Engineer: A glutamate on a helix of the target, a gelsolin-like domain-containing protein from Candidatus Thorarchaeota, meets both a loop and the framework of this nanobody.

The target sequence is: MVNALEMQDDGTSKSVCLNKNTLVSDRVFCVVDNEGKNVFLWLGKEAPVRKRFVGAQTASKLRDEQGTGFRVRSLDEGSEPPQFFNSLEHEEC

The starting nanobody is: QLQLVESGGGLVQAGGSMRLSCAASRNIRLLEVGWHRQAPGKQRELVAKILFFQKSYADSVKGRFTISRDNTKNTVYLQMNSLKVEDTAVYYCAAEDSSSRWAYWGQGTQVTVSS

Folding the sequences together gives this model.
Amino acid sequence: MVNALEMQDDGTSKSVCLNKNTLVSDRVFCVVDNEGKNVFLWLGKEAPVRKRFVGAQTASKLRDEQGTGFRVRSLDEGSEPPQFFNSLEHEEC
Amino acid sequence: QLQLVESGGGLVQAGGSMRLSCAASRNIRLLEVGWHRQAPGKQRELVAKILFFQKSYADSVKGRFTISRDNTKNTVYLQMNSLKVEDTAVYYCAAEDSSSRWAYWGQGTQVTVSS
């Protein structure tokens, strides 16, 4: 499980512990993958447009804070690459 | 385990400034970290908290205190300006766990504001 940010209805973020079993279709998460230099923006298939928009803004800020070489990758629920699930296997929480 | 160590407390005159530091034993970038205080005979209260770019403050300290983070040092700061005698307390650094509870606590640092 890794530390991640969950997008909230009011446009703020909440710190959460995330693995593949805690992904929920009406939510949006940001995950930092240090090894691959990715900020993953995970979009639940039922996530509201507001959470998707705020998530994109948050992912961009996370990338900028990480420094050189990081990129944002937007991921739709059900189309995640294996690298995303691998990034959740760290013991951060 | 996460360990938190506060420093920077001491004696200061009213109207003065002081900066507290909270050093963490590991990366705290995506954790909610807060400063709490407990004055003699009073309940512990949340003073300020930070998560990523999000900051919030108790009404009693807004405009005088600033919370900030340096991720390269795994350190959270509390800059306290325009200090009042009422700010006298033991200040504690804390971090939330995945259940949004203040699960990790430092041992505290004393701040004493004299008139």

How do they fit together?

Analyst: All structures and outcomes here are computed, so however plausible, they remain unmeasured predictions. Numbering runs sequentially along each chain, with no antibody scheme. That glutamate, E65, forms a salt bridge with the binder's framework R69 and a hydrogen bond with its N71. The binder's R29 in CDR1 and F52 and F53 in CDR2 also meet the helical part of the site, while its L30, L31, L51, Q54 and S98 lie against strands.

Engineer: Call the best design so far the baseline, and compare each step with it. What does L30G in CDR1 do?

Analyst: It scores far below the baseline. The leucine rests against target N3, A4 and L5, with a backbone hydrogen bond to S15. The glycine variant has no reliable predicted pose, probably because removing the side chain empties a hydrophobic contact and loosens the loop.

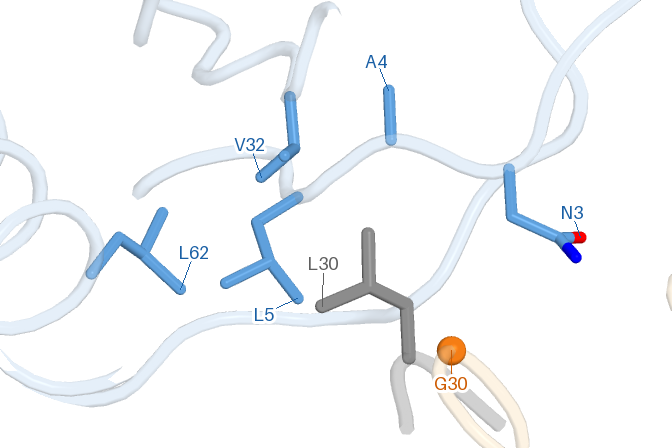
L30G near target N3, A4, L5, V32 and L62, with the old side chain gray, the new residue orange and the target's residues blue. The close-ups each come from a single predicted structure, whose polar contacts are dashed; the discussion ignores those that don't recur across predictions.

Engineer: And L51Y, in CDR2?

Analyst: That is expected to be a much weaker binder. L51 fits against target L5, K14 and S15, whereas the tyrosine variant cannot be placed with confidence. The ring may be too bulky for that stretch of strand.

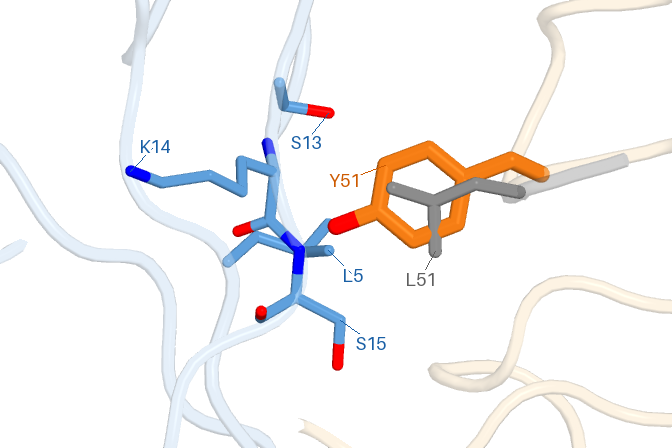
L51Y beside target L5, S13, K14 and S15.

Engineer: What about L30Q together with Q54T?

Analyst: The pair scores far below the baseline, and its pose is uncertain. Glutamine puts a polar group where L30 meets the strand. Threonine shortens the binder's Q54, a CDR2 residue that touches target T12 and S13 and hydrogen bonds to both the backbone and side chain of S13. Either substitution could be responsible.

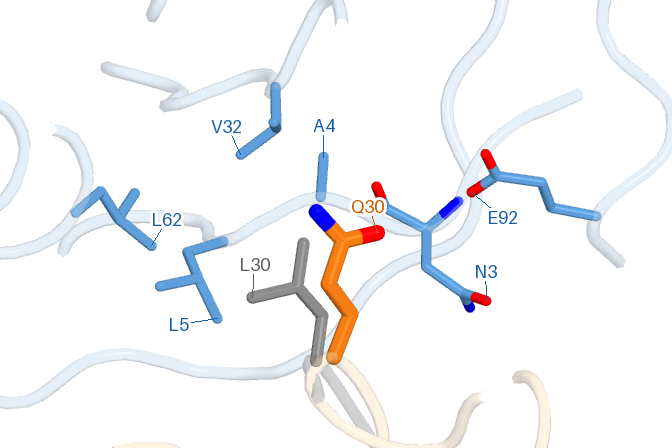
L30Q, with the variant laid onto the earlier design's pose, near target N3, A4, L5 and L62.

Engineer: Suppose Q54T comes with S98M instead.

Analyst: Again, a much weaker binder is expected. S98 in CDR3 sits against target C17, and Q54 bonds to target S13, but the variant gives no dependable picture of either site. Methionine might crowd the strand, or threonine might fall short of it. Neither is isolated here.

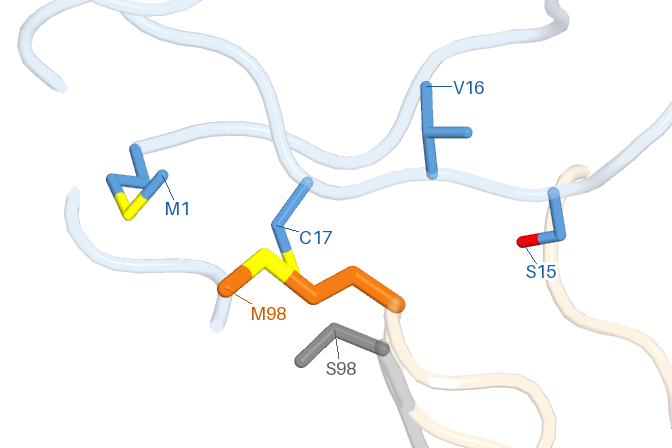
S98M near target M1, S15, V16 and C17.

Engineer: How does L51H fare?

Analyst: It scores far below the baseline. Leucine's fit against target L5, K14 and S15 gives way to an unresolved pose. Taken with tyrosine, this suggests that a branched aliphatic side chain suits the spot better than a ring bearing polar atoms.

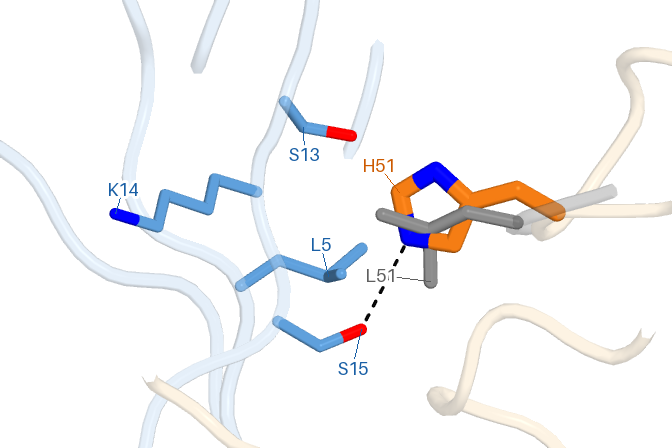
L51H alongside target L5, S13, K14 and S15.

Engineer: What happens with F53W?

Analyst: This variant is expected to be a weaker binder. F53 leans on target K61, whose long side chain offers some nonpolar surface. The larger tryptophan may be harder to accommodate, though without a trustworthy pose that remains a guess.

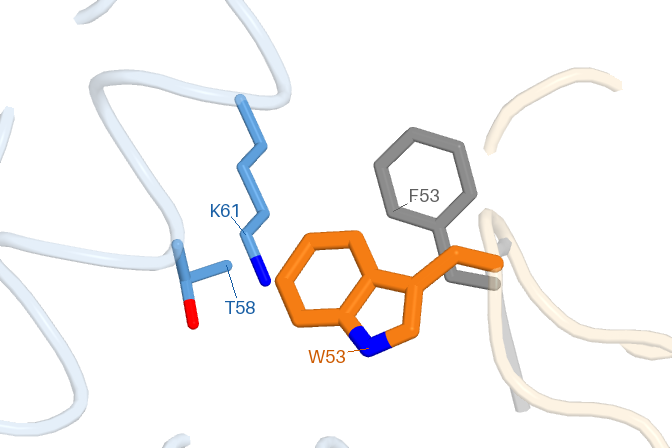
F53W near target T58 and K61.

Engineer: And L31F combined with F52N?

Analyst: Together they score below the baseline. L31 touches target N3, while F52 spans strand and helix, contacting target L5, T58, K61, L62 and E65. The variant's placement is unclear. Asparagine probably covers that patch poorly, but the added bulk at binder position 31 could also contribute.

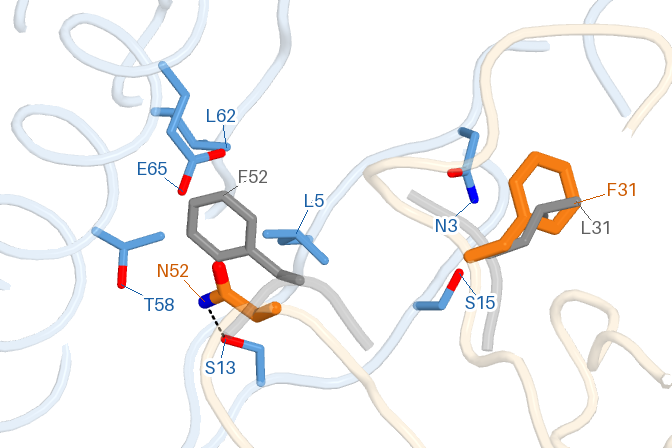
F52N and L31F among target N3, L5, T58, L62 and E65.

Engineer: What does L31I do on its own?

Analyst: It scores above the starting design and becomes the baseline. Isoleucine touches target N3 just as leucine does, so the contacts do not explain the gain. Branching closer to the backbone might help shape CDR1.

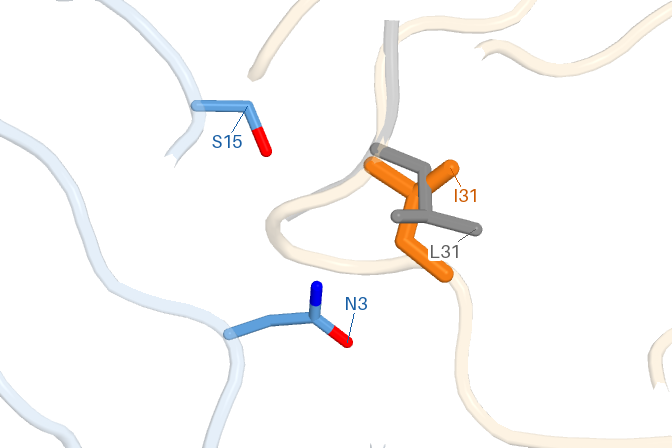
L31I beside target N3 and S15.

Engineer: From there, how about Q54Y?

Analyst: Expect a much weaker binder. Tyrosine keeps the contact with target T12 and S13 and a hydrogen bond to the serine's side chain, but loses the bond to its backbone. The binder's F52 also parts from target T58. Glutamine's amide seems better suited to pairing with the strand backbone.

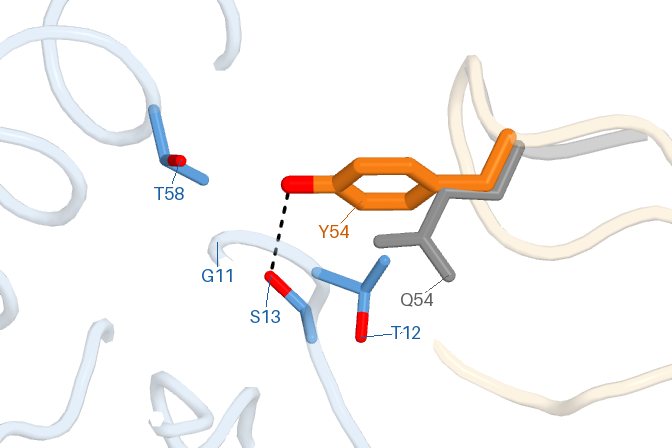
Q54Y near target G11, T12, S13 and T58.

Engineer: What about F52K?

Analyst: It scores far below the baseline. Phenylalanine covers the patch around target L5 and L62, and no convincing pose emerges with lysine. A positive charge would probably be costly against those leucines and next to target K61.

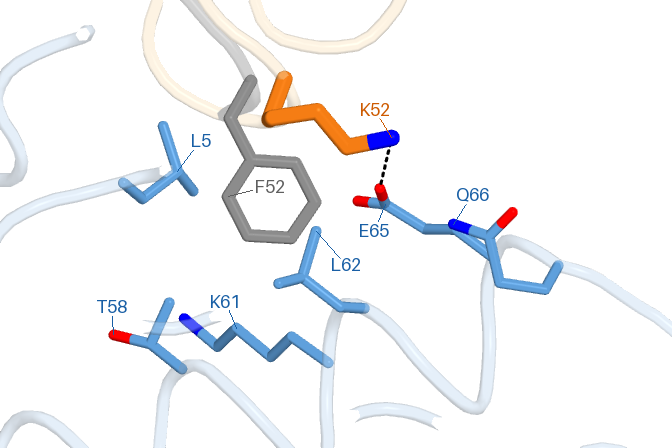
F52K among target L5, T58, K61, L62 and E65.

Engineer: And E32V, in the binder's CDR1?

Analyst: That is expected to be a stronger binder, and it is carried forward with I31. Both glutamate and valine only graze target S15, so no new contact accounts for it. Valine may support the loop's conformation, or removing a charge near the interface may help.

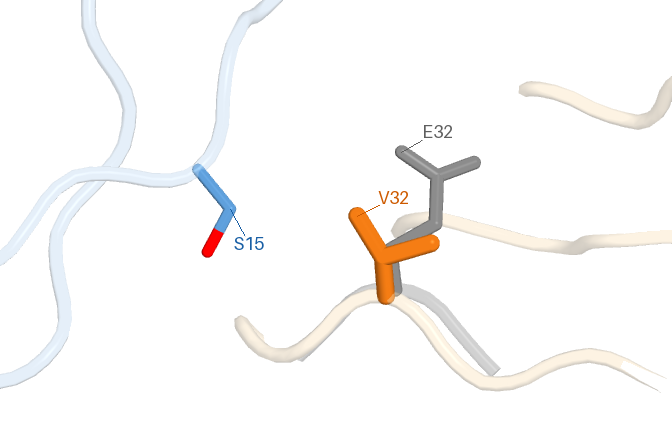
E32V beside target S15.

Engineer: What if I31L restores the original leucine?

Analyst: The reversal scores below the baseline, so I31 stays. Either residue touches target N3, leaving the cause unclear, but the preference for isoleucine holds with glutamate or valine next door.

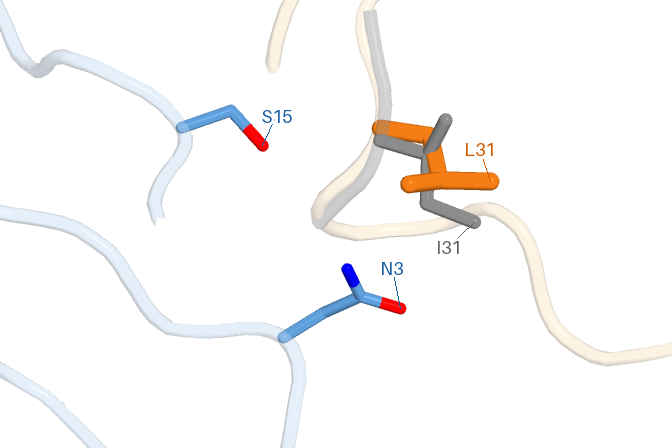
I31L near target N3 and S15.

Engineer: How does Q54Y do on this baseline?

Analyst: It still scores far below. Tyrosine again lies against target T12 and S13 and bonds to the serine's side chain, without glutamine's bond to the backbone. No other contact is lost this time, which strengthens the inference that the backbone bond matters.

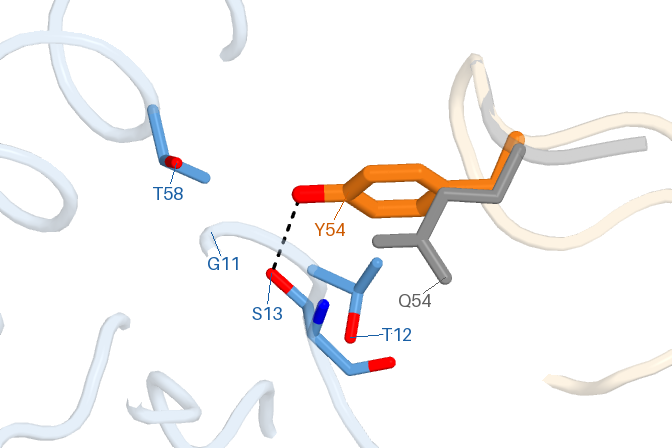
Q54Y alongside target G11, T12, S13 and T58.

Engineer: And L51Y in the same background?

Analyst: Once more, the expectation is a much weaker binder. Leucine nestles against target L5, K14 and S15, while tyrosine leaves the complex poorly defined. The CDR1 substitutions apparently do nothing to accommodate a ring here.

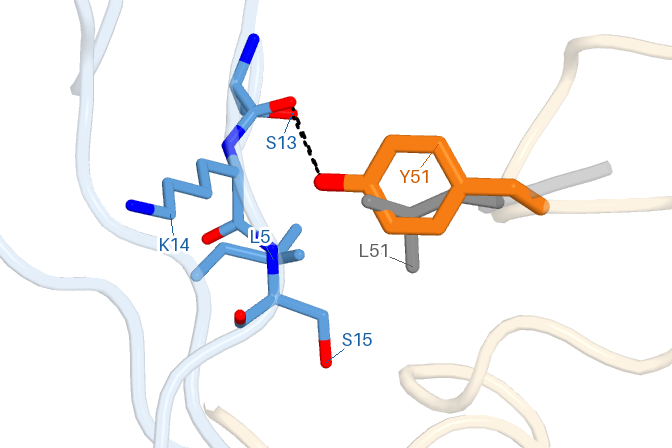
L51Y near target L5, S13, K14 and S15.

Engineer: What does R29L do?

Analyst: It scores above the baseline and is kept. In the baseline, this CDR1 arginine touches target E65 and Q66 and hydrogen bonds to Q66. Leucine instead lies against target L62 and E65. Elsewhere, the binder's R26 gains a hydrogen bond to target N3 and its F53 reaches E65, while F52 loses touch with E65 and R69 loses its salt bridge. Hydrophobic contact with L62 plausibly helps outweigh the lost polar bonds, although the other shifts may contribute.

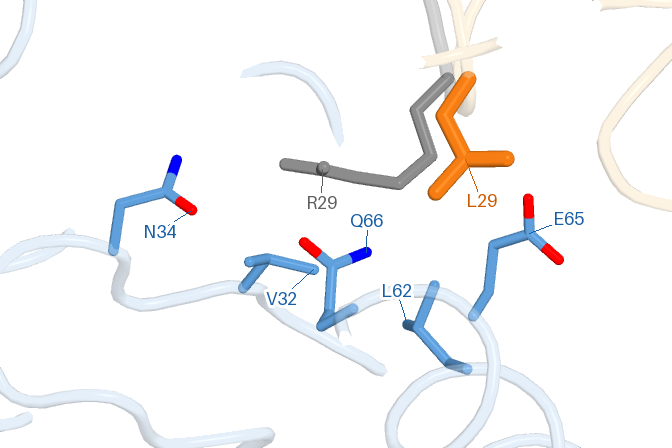
R29L near target V32, N34, L62, E65 and Q66.

Engineer: How about V32S in the binder?

Analyst: A weaker binder is expected, so valine remains. Serine, like valine, only brushes target S15, and the contacts offer no explanation. Since serine is also uncharged, valine's advantage may involve its branched, nonpolar shape.

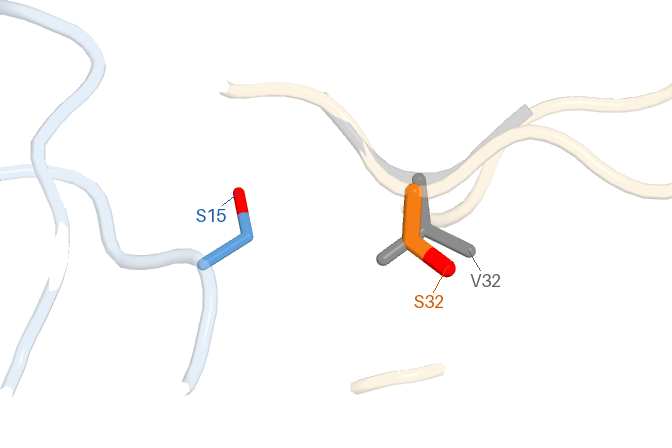
V32S beside target S15.

Engineer: With L29 in place, what does Q54Y give?

Analyst: It scores below the baseline, though less severely than before. Both residues touch target T12 and S13, but tyrosine trades glutamine's bond to the S13 backbone for one to the side chain. Target E65 regains the binder's F52 and the R69 salt bridge, and loses F53. Those recovered contacts may cushion the loss.

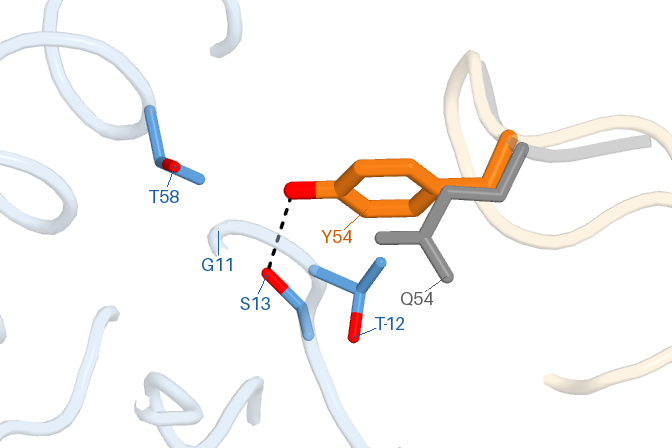
Q54Y with target G11, T12, S13 and T58.

Engineer: What about F53Q and K55I together, both in CDR2?

Analyst: This pair is expected to make a stronger binder, and both join the baseline. Glutamine keeps phenylalanine's contact with target K61 and forms a hydrogen bond to E65, which the ring only rests against. The binder's F52 contact and R69 salt bridge with E65 return, while L29 loses touch with it. Neither lysine nor isoleucine at binder position 55 contacts the target consistently. A polar partner for E65 is an appealing explanation, but an indirect effect of I55 cannot be excluded.

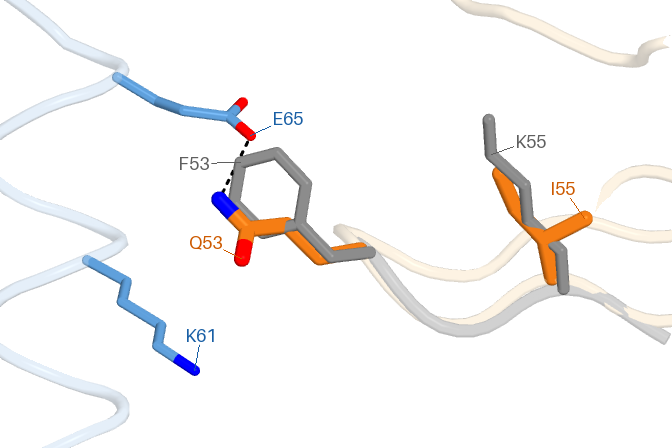
F53Q and K55I with target K61 and E65.

Engineer: And R26K with I31L?

Analyst: That scores about level with the baseline, which stays unchanged. In CDR1, R26 hydrogen bonds to target N3 and the backbone of E92, whereas lysine makes no lasting contact. Position 31 still touches N3, and the binder's S98 parts from target C17. The contacts do not explain the tie, especially as I31L alone scores lower in an earlier step. Lysine may compensate somehow, or isoleucine may matter less in this background.

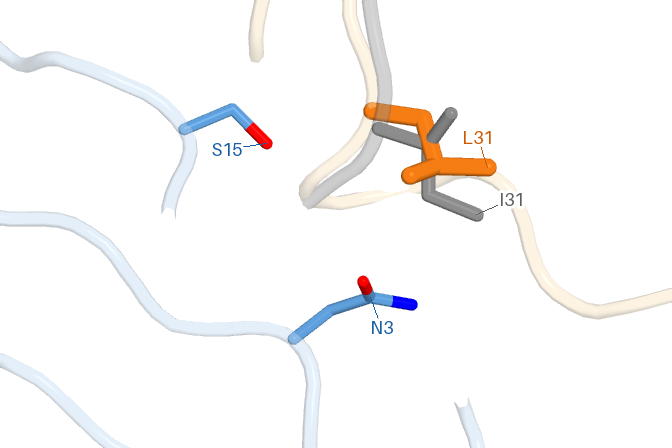
I31L alongside target N3 and S15.

Engineer: Which design ranks highest overall?

Analyst: The one carrying R29L, L31I, E32V, F53Q and K55I. It scores far above the start, and its interface is predicted with confidence.

Its sequence is: QLQLVESGGGLVQAGGSMRLSCAASRNILLIVVGWHRQAPGKQRELVAKILFQQISYADSVKGRFTISRDNTKNTVYLQMNSLKVEDTAVYYCAAEDSSSRWAYWGQGTQVTVSS

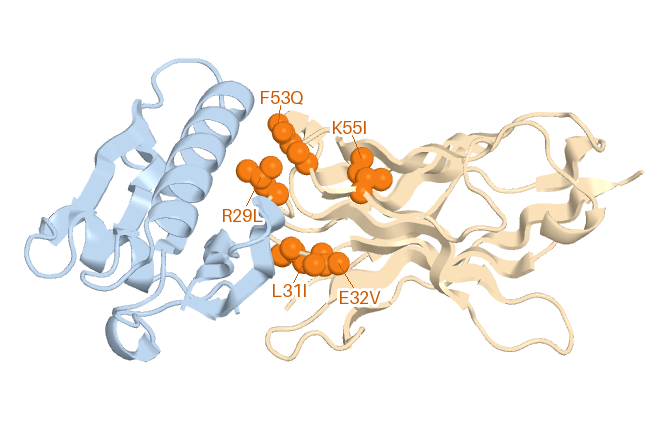
The whole final complex, with the target pale blue, the binder pale orange and the side chains that differ from the start as orange spheres.

Engineer: So what does this target want from a binder?

Analyst: The predictions favor a hydrophobic center around target L5, made of the binder's L30, L51 and F52, with L29 joining F52 against target L62. Polar partners flank that center. The binder's Q54 bonds to the backbone of target S13, and its Q53, R69 and N71 surround target E65, although Q53 is supported only in combination with I55. In CDR1, the predictions also prefer the branched I31 and V32, for reasons the contacts leave open.

They disfavor glycine at binder position 30, tyrosine or histidine at 51, lysine at 52, tryptophan at 53 and tyrosine at 54. Polar replacements at 30 and 52 and threonine at 54 are suspect too, but appear only in pairs. The strongest predicted binding comes from closely fitting nonpolar side chains on the target's leucines, with hydrogen-bonding groups at the strand backbone and the helix glutamate.